The surface this antibody Fv covers on its target, an anti-sigma factor antagonist, is mostly helical, with a few adjoining loops. It mixes nonpolar side chains with polar and charged ones.

Target: MIEFESRTTDEGVAVVRPAGRLNMVAAPRLRELLRDVVDGGTTCVVVDLSATDFIDSSGLGALIAGLKAARQAGGDLRIAQPTEQVETVLALTNLNRVLRTHDSVDAAFDGR

Starting antibody: VH: QVQLQESGPGLVKPSQTLSLTCSFSGFSLSDPGVYVGWIRQPSGKGLEWLAYINWDDDKYYNPSLKSRLTISKDTSKNQVSLKITSVTAADTAVYFCARRDVINFDYWGQGTLVTVSS VL: DIQMTQSTSSLSASVGDRVTITCRASQRAKGFVAWYQQKPGKAVKLLIYYASNLFSGVPSRFSGSGSGTDYTLTISSLQQEDFATYFCQQVYVYPLTFGQGTKLEIK

The two are predicted to dock like this:
């Protein structure tokens, strides 16, 4: 069962950290969480994938939906610390053009 | 509900151009990560991937056939088209279109038979 | 290019049997292997993706395993509706390539 950790930094950035597999079971929960964060007024979102050891189309769909919601609200959604499997999926699908990745959570919004 | 349907000429003479159209519903090629592609199957044989095109208009072709293939899309009509030039009897097959959602072909059409015969 | 080889072209089995279909990649596919079911006159159905993940709506009697070069599809208790041809596919490097297919016939 996947677990989600969520916090908001002093700079107003939401950090969401899925721990486990982002698959068809987990994707609806992630999609809802990302929507709730944005609707609650926090429009700069980092998804920390350091504990995500698997992602498929369902998980990527949730991330893209969150990205669309954040951008419609004037912010952005960015990825931090993807594992090798996640990086490979993003590269094979050219989704690394859309979901920008960063080496750390703290650096994801440094240049805004 | 995702659906795809192929249409094609049925019979094509050698050396002519084979044109195929995939019409789909239940998704959009404007969504990031979405591809539509073509796979063929000669009678009693395996599946051969031909080409796919994505939401960003990137086109990918099987290298063994690349010089003869052209894939295109019309996002507003929910259509993807494939042309194969200079056909021979080796191009006789059932042609499928399929959605690739991220990395897998998760929904396929029922296929359309194309016969190349003089 | 990565070639996918299904060494068995056809199998016969009875309802209730456990069936295993194998697929070998010529190079490591790193788990980027999918399995499909094809029945005559019907759309091909995705069963398994990334070697072992069950696609939505697929019965739990289907499972997949493997890493590196050796991959398997297992049907734990064969049902009458499971007669079909089964294909593996690698989705790791272009060109995307399929195995030759294994036809499963039910007695």

Every structure and every change in binding here is computed, with nothing measured. Antibody residues are marked heavy or light and numbered sequentially along each chain. Each variant is made from the parent, the best design so far, and its substitutions carry forward only if it comes out ahead.

## Variant 1

Heavy Y60, in CDR-H2, hydrogen-bonds to target N94. What does the larger ring of Y60W do?

Prediction: Computed binding is about level. Tryptophan packs against target N94, and small contact gains elsewhere may offset the lost hydrogen bond.

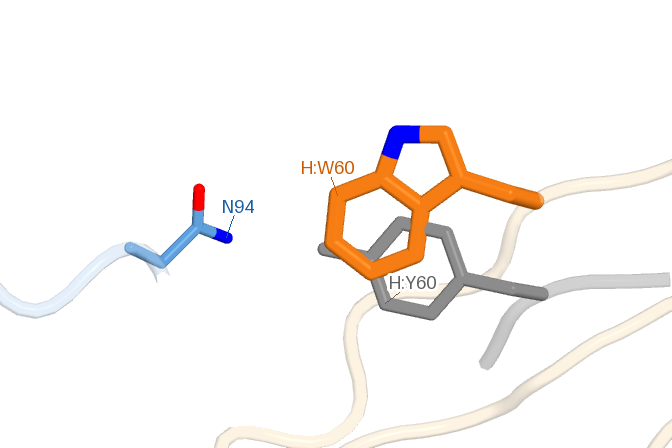
Heavy Y60W beside target N94, with the old side chain gray, the new one orange and the target blue. Dashes in these pictures mark polar contacts in a single prediction; the description keeps to bonds found in a majority of the models.

## Variant 2

Light Y49 rests against target D56 and hydrogen-bonds to it, while light N53 bonds to target R21 and touches F54. How do Y49W and N53D fare together?

Prediction: The pair underperforms in silico. No reliable pose emerges, though either substitution could disrupt a hydrogen bond.

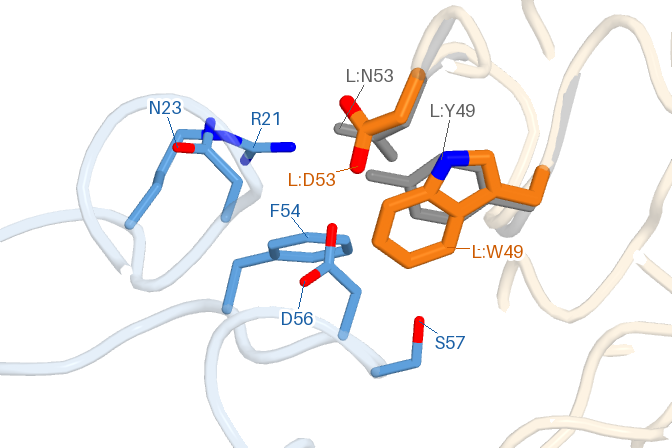
Light Y49W and N53D, laid onto the parent's pose near target R21, F54 and D56.

## Variant 3

Light Y92, in CDR-L3, only grazes target T88 and L92. Does shrinking it with Y92T matter?

Prediction: This variant is a poorer predicted binder. Its placement is uncertain, and the tyrosine's faint contacts do not explain the loss.

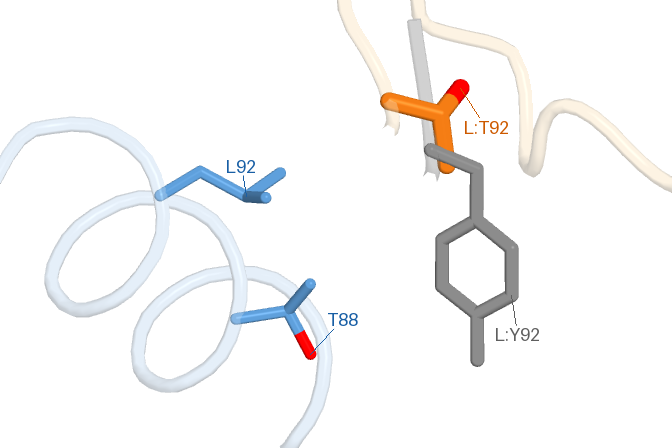
Light Y92T near target T88 and L92.

## Variant 4

Heavy R100 hydrogen-bonds to the backbone of target L92, which light V91 brushes. Light Y50 lies against target F54 and Q85. What follows from heavy R100L with light Y50S and V91L?

Prediction: The combination is computed to be unfavorable. There is no dependable pose, and although a hydrogen-bond donor and a packing ring both disappear, no single substitution can be blamed.

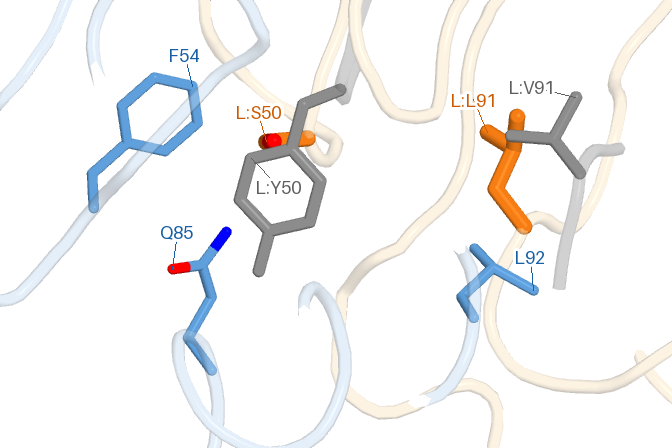
Light Y50S and V91L with target F54, Q85 and L92.

## Variant 5

What if only light Y50 changes, with Y50N offering target F54 and Q85 an amide in place of a ring?

Prediction: It comes out behind in the prediction, without a trustworthy pose. Asparagine is probably too small to reproduce the aromatic packing.

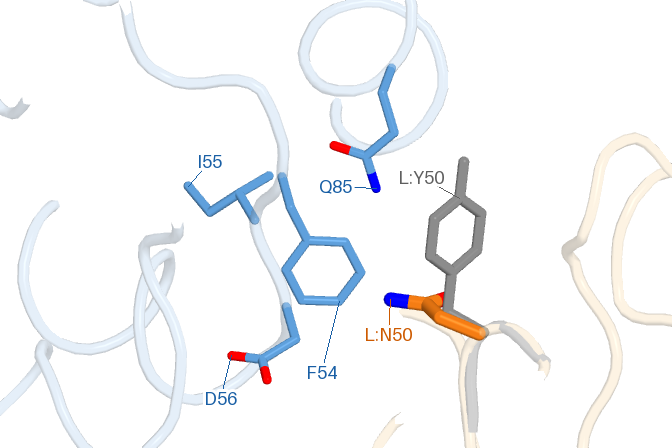
Light Y50N, laid onto the parent's pose near target F54 and Q85.

## Variant 6

Heavy R100G removes the CDR-H3 side chain that bonds to the backbone of target L92. What is its effect alone?

Prediction: Predicted binding is poorer, and the pose is unresolved. Losing that bond with nothing to replace it is a plausible cause, and glycine may also loosen the loop.

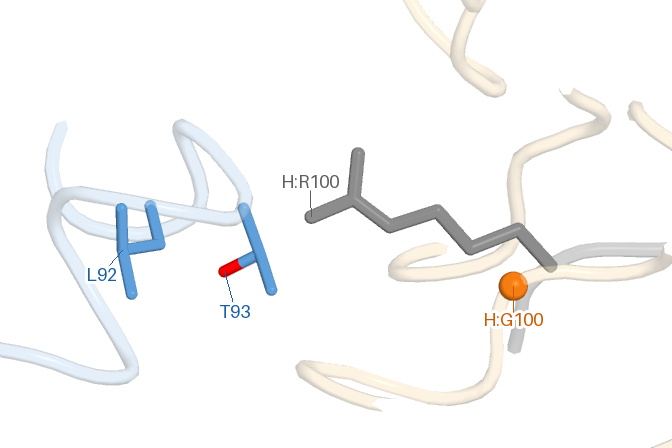
Heavy R100G near target L92 and T93.

## Variant 7

Heavy D58 makes a hydrogen bond with target N94 and a salt bridge with R97. Where does D58G leave the design?

Prediction: It roughly ties with the parent in silico. Glycine keeps no lasting contact, so these bonds seem dispensable, perhaps because heavy D56 also pairs with target R97.

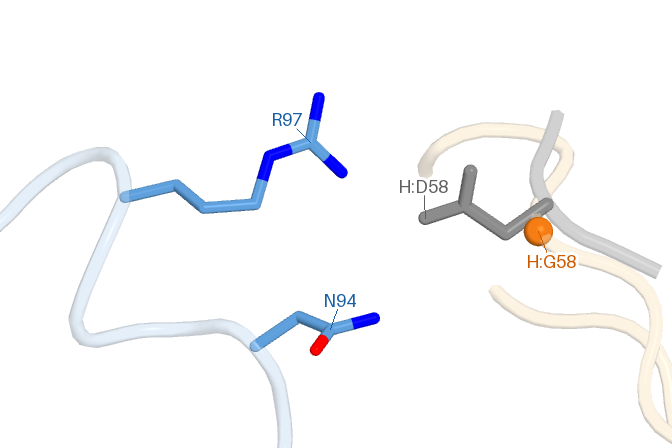
Heavy D58G with target N94 and R97.

## Variant 8

Light Y49, a framework residue, packs and bonds with target D56, and light L54 skims target M24. What about Y49K with L54A?

Prediction: The change is computed to be unfavorable, and no pose is convincing. Lysine's complementary charge may not make up for the tyrosine's fit, though L54A could contribute.

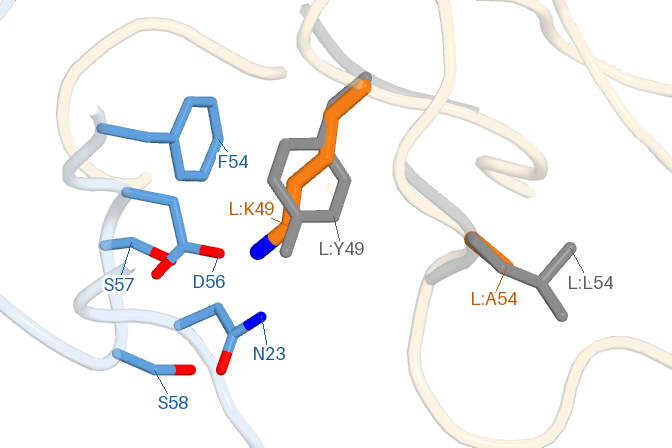
Light Y49K and L54A, laid onto the parent's pose near target F54 and D56.

## Variant 9

Heavy Y35, in CDR-H1, packs against target T93 and hydrogen-bonds to its backbone. What happens when Y35F removes the hydroxyl?

Prediction: The variant outperforms in silico and becomes the parent. The ring stays on target T93, heavy D101 gains a hydrogen bond to target S57, and light F32 reaches target Q85. Possibly the hydroxyl's bond does not repay the cost of taking it out of water.

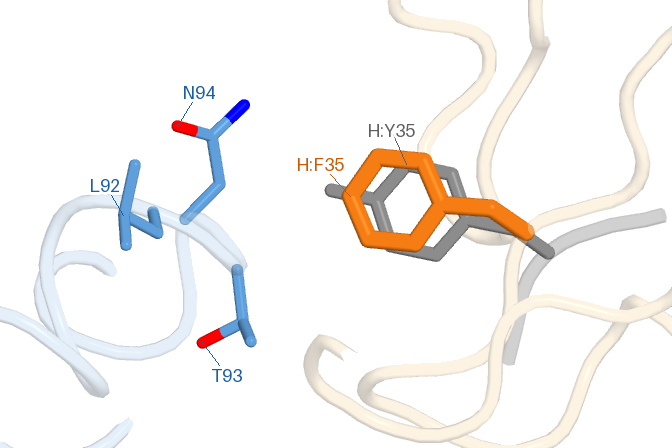
Heavy Y35F beside target L92, T93 and N94.

## Variant 10

Heavy I103 sits against target L92, and light Y92 against target T88. How does the design respond to heavy I103L with light Y92L?

Prediction: It is a better predicted binder, and both substitutions carry forward. Heavy L103 still meets target L92, while light L92 only brushes target T88 and L92. Heavy W55 gains packing with target N94, and heavy D101 loses its bond to target S57. These shifts do not clearly explain the gain.

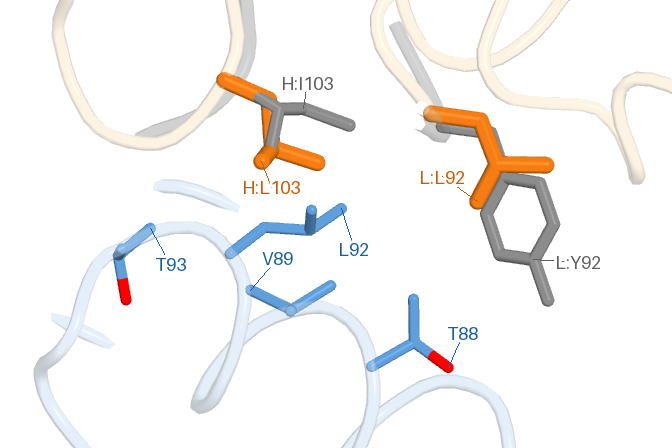
Heavy I103L and light Y92L with target T88, V89, L92 and T93.

## Variant 11

Heavy R100 bonds to the backbone of target L92, a residue light Y94 hardly reaches, and heavy D101 now just grazes target S57. What do heavy R100S, heavy D101F and light Y94R do together?

Prediction: The trio comes out ahead in the prediction, giving a new parent. Heavy S100 makes no stable contact, but light R94 takes over the backbone bond, and heavy F101 covers target S57 and I64. Adding nonpolar packing while preserving that bond probably helps, though the contributions cannot be separated.

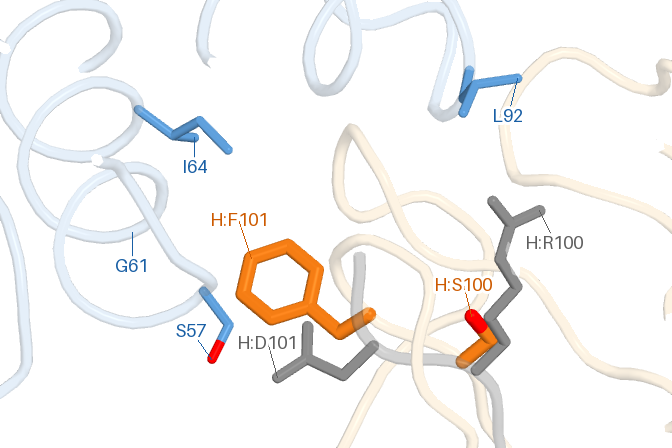
Heavy D101F and R100S with target S57, G61, I64 and L92.

## Variant 12

Heavy V102 touches target D56, S57, L60 and T93. What comes of trimming it with V102A?

Prediction: The substitution is computed to be favorable and is kept. Alanine contacts only target S57, but heavy F101 now reaches target L60, light F32 meets target Q85, and heavy W55 trades target V98 for T93. The smaller residue may let its neighbors settle closer.

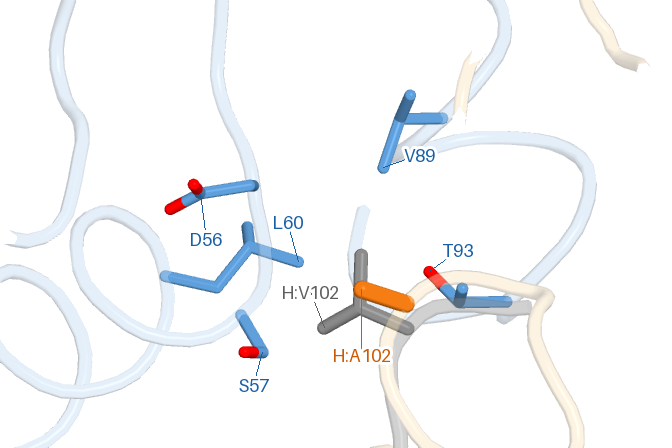
Heavy V102A among target D56, S57, L60 and T93.

## Variant 13

Heavy L103 now nestles against target V89, L92 and T93, and light R94 bonds to the backbone of target L92. How does heavy L103I with light R94F compare?

Prediction: It falls far behind in the prediction. Isoleucine retains only target L92, phenylalanine holds no contact, and heavy P32 and F101 lose target I64 and L60, respectively. Both the lost bond and the thinner packing may count.

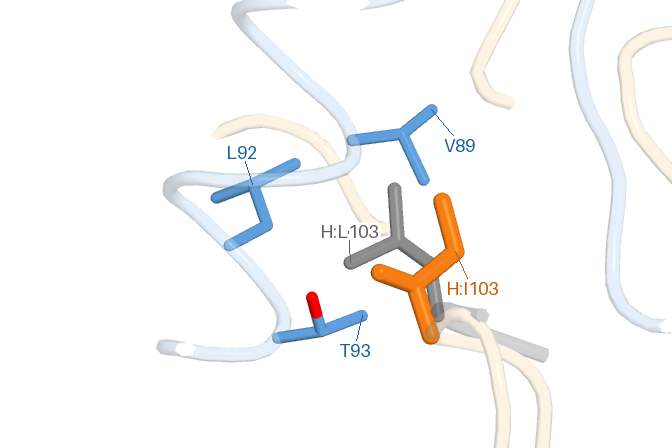
Heavy L103I with target V89, L92 and T93.

## Variant 14

Light V91 lightly touches target L92, whose backbone light R94 engages. What if R94F is paired with V91A?

Prediction: This is a much poorer predicted binder. Alanine still skims target L92, phenylalanine has no steady partner, and heavy F101 and A102 lose some packing, although heavy W55 gains a backbone bond to target T93. Suspicion falls on the recurring R94F.

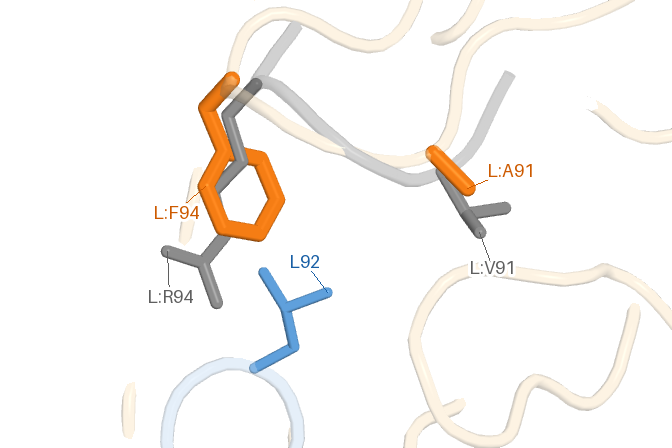
Light V91A and R94F near target L92.

## Variant 15

Heavy A102 rests on target S57. What does adding a hydroxyl through A102S bring?

Prediction: Serine underperforms in silico. The contacts are unchanged and offer no explanation, but burying an unpaired hydroxyl could be costly.

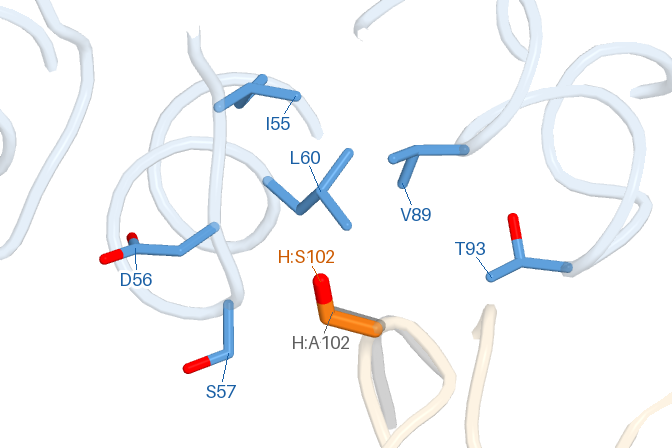
Heavy A102S among target D56, S57, L60 and T93.

## Variant 16

Light R94 donates a hydrogen bond to the backbone of target L92. What happens with R94W alone?

Prediction: The substitution is computed to be strongly unfavorable. Tryptophan merely brushes target L92, and heavy W55 loses target T93 and L95 while gaining V98. This isolates the arginine's importance, which probably lies in its backbone bond.

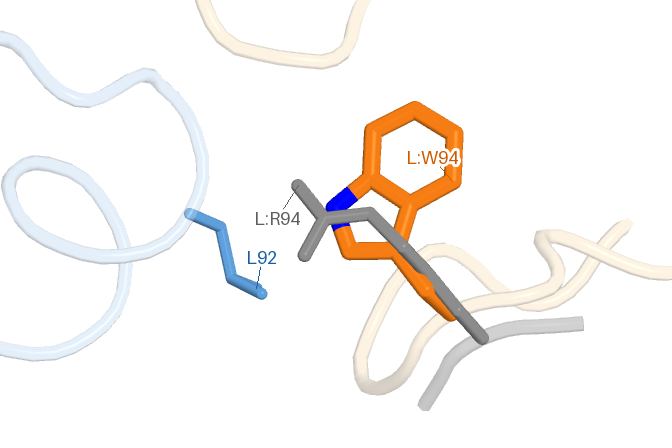
Light R94W beside target L92.

## What the target wants

Variant 12 is the best design, a far better predicted binder than the start, with a confidently modelled interface. It carries heavy Y35F, R100S, D101F, V102A and I103L, plus light Y92L and Y94R.

Final antibody: VH: QVQLQESGPGLVKPSQTLSLTCSFSGFSLSDPGVFVGWIRQPSGKGLEWLAYINWDDDKYYNPSLKSRLTISKDTSKNQVSLKITSVTAADTAVYFCARSFALNFDYWGQGTLVTVSS VL: DIQMTQSTSSLSASVGDRVTITCRASQRAKGFVAWYQQKPGKAVKLLIYYASNLFSGVPSRFSGSGSGTDYTLTISSLQQEDFATYFCQQVLVRPLTFGQGTKLEIK

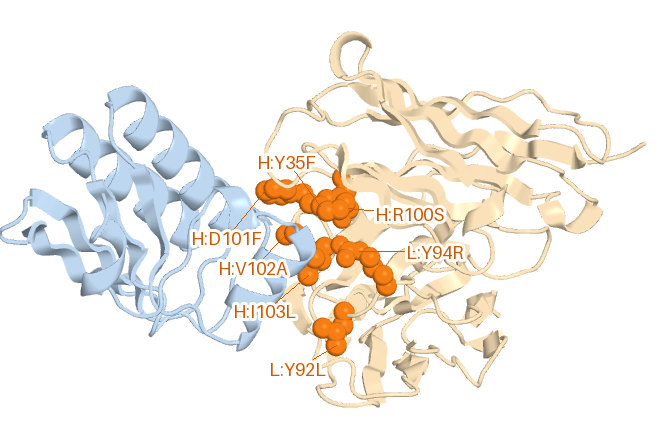
The final complex, with the target pale blue, the antibody pale orange and the changed side chains as orange spheres.

The predictions favor an arginine bonding to the backbone of target L92, supplied here by light R94, together with nonpolar packing. Heavy F35 and W55 meet target T93, heavy L103 covers target V89, L92 and T93, and heavy F101 lies on target S57, L60 and I64. At heavy 102, small, nonpolar alanine is preferred over valine or serine.

They also favor keeping light Y50 against target F54, and light Y49 and N53 bonded to target D56 and R21, though the latter two are tested only in combinations. Heavy 58 and 60 appear more tolerant. The changes to avoid, by these predictions, are removing the arginine without a replacement, swapping it for an aromatic ring, and placing small polar residues at light 50, light 92 or heavy 102.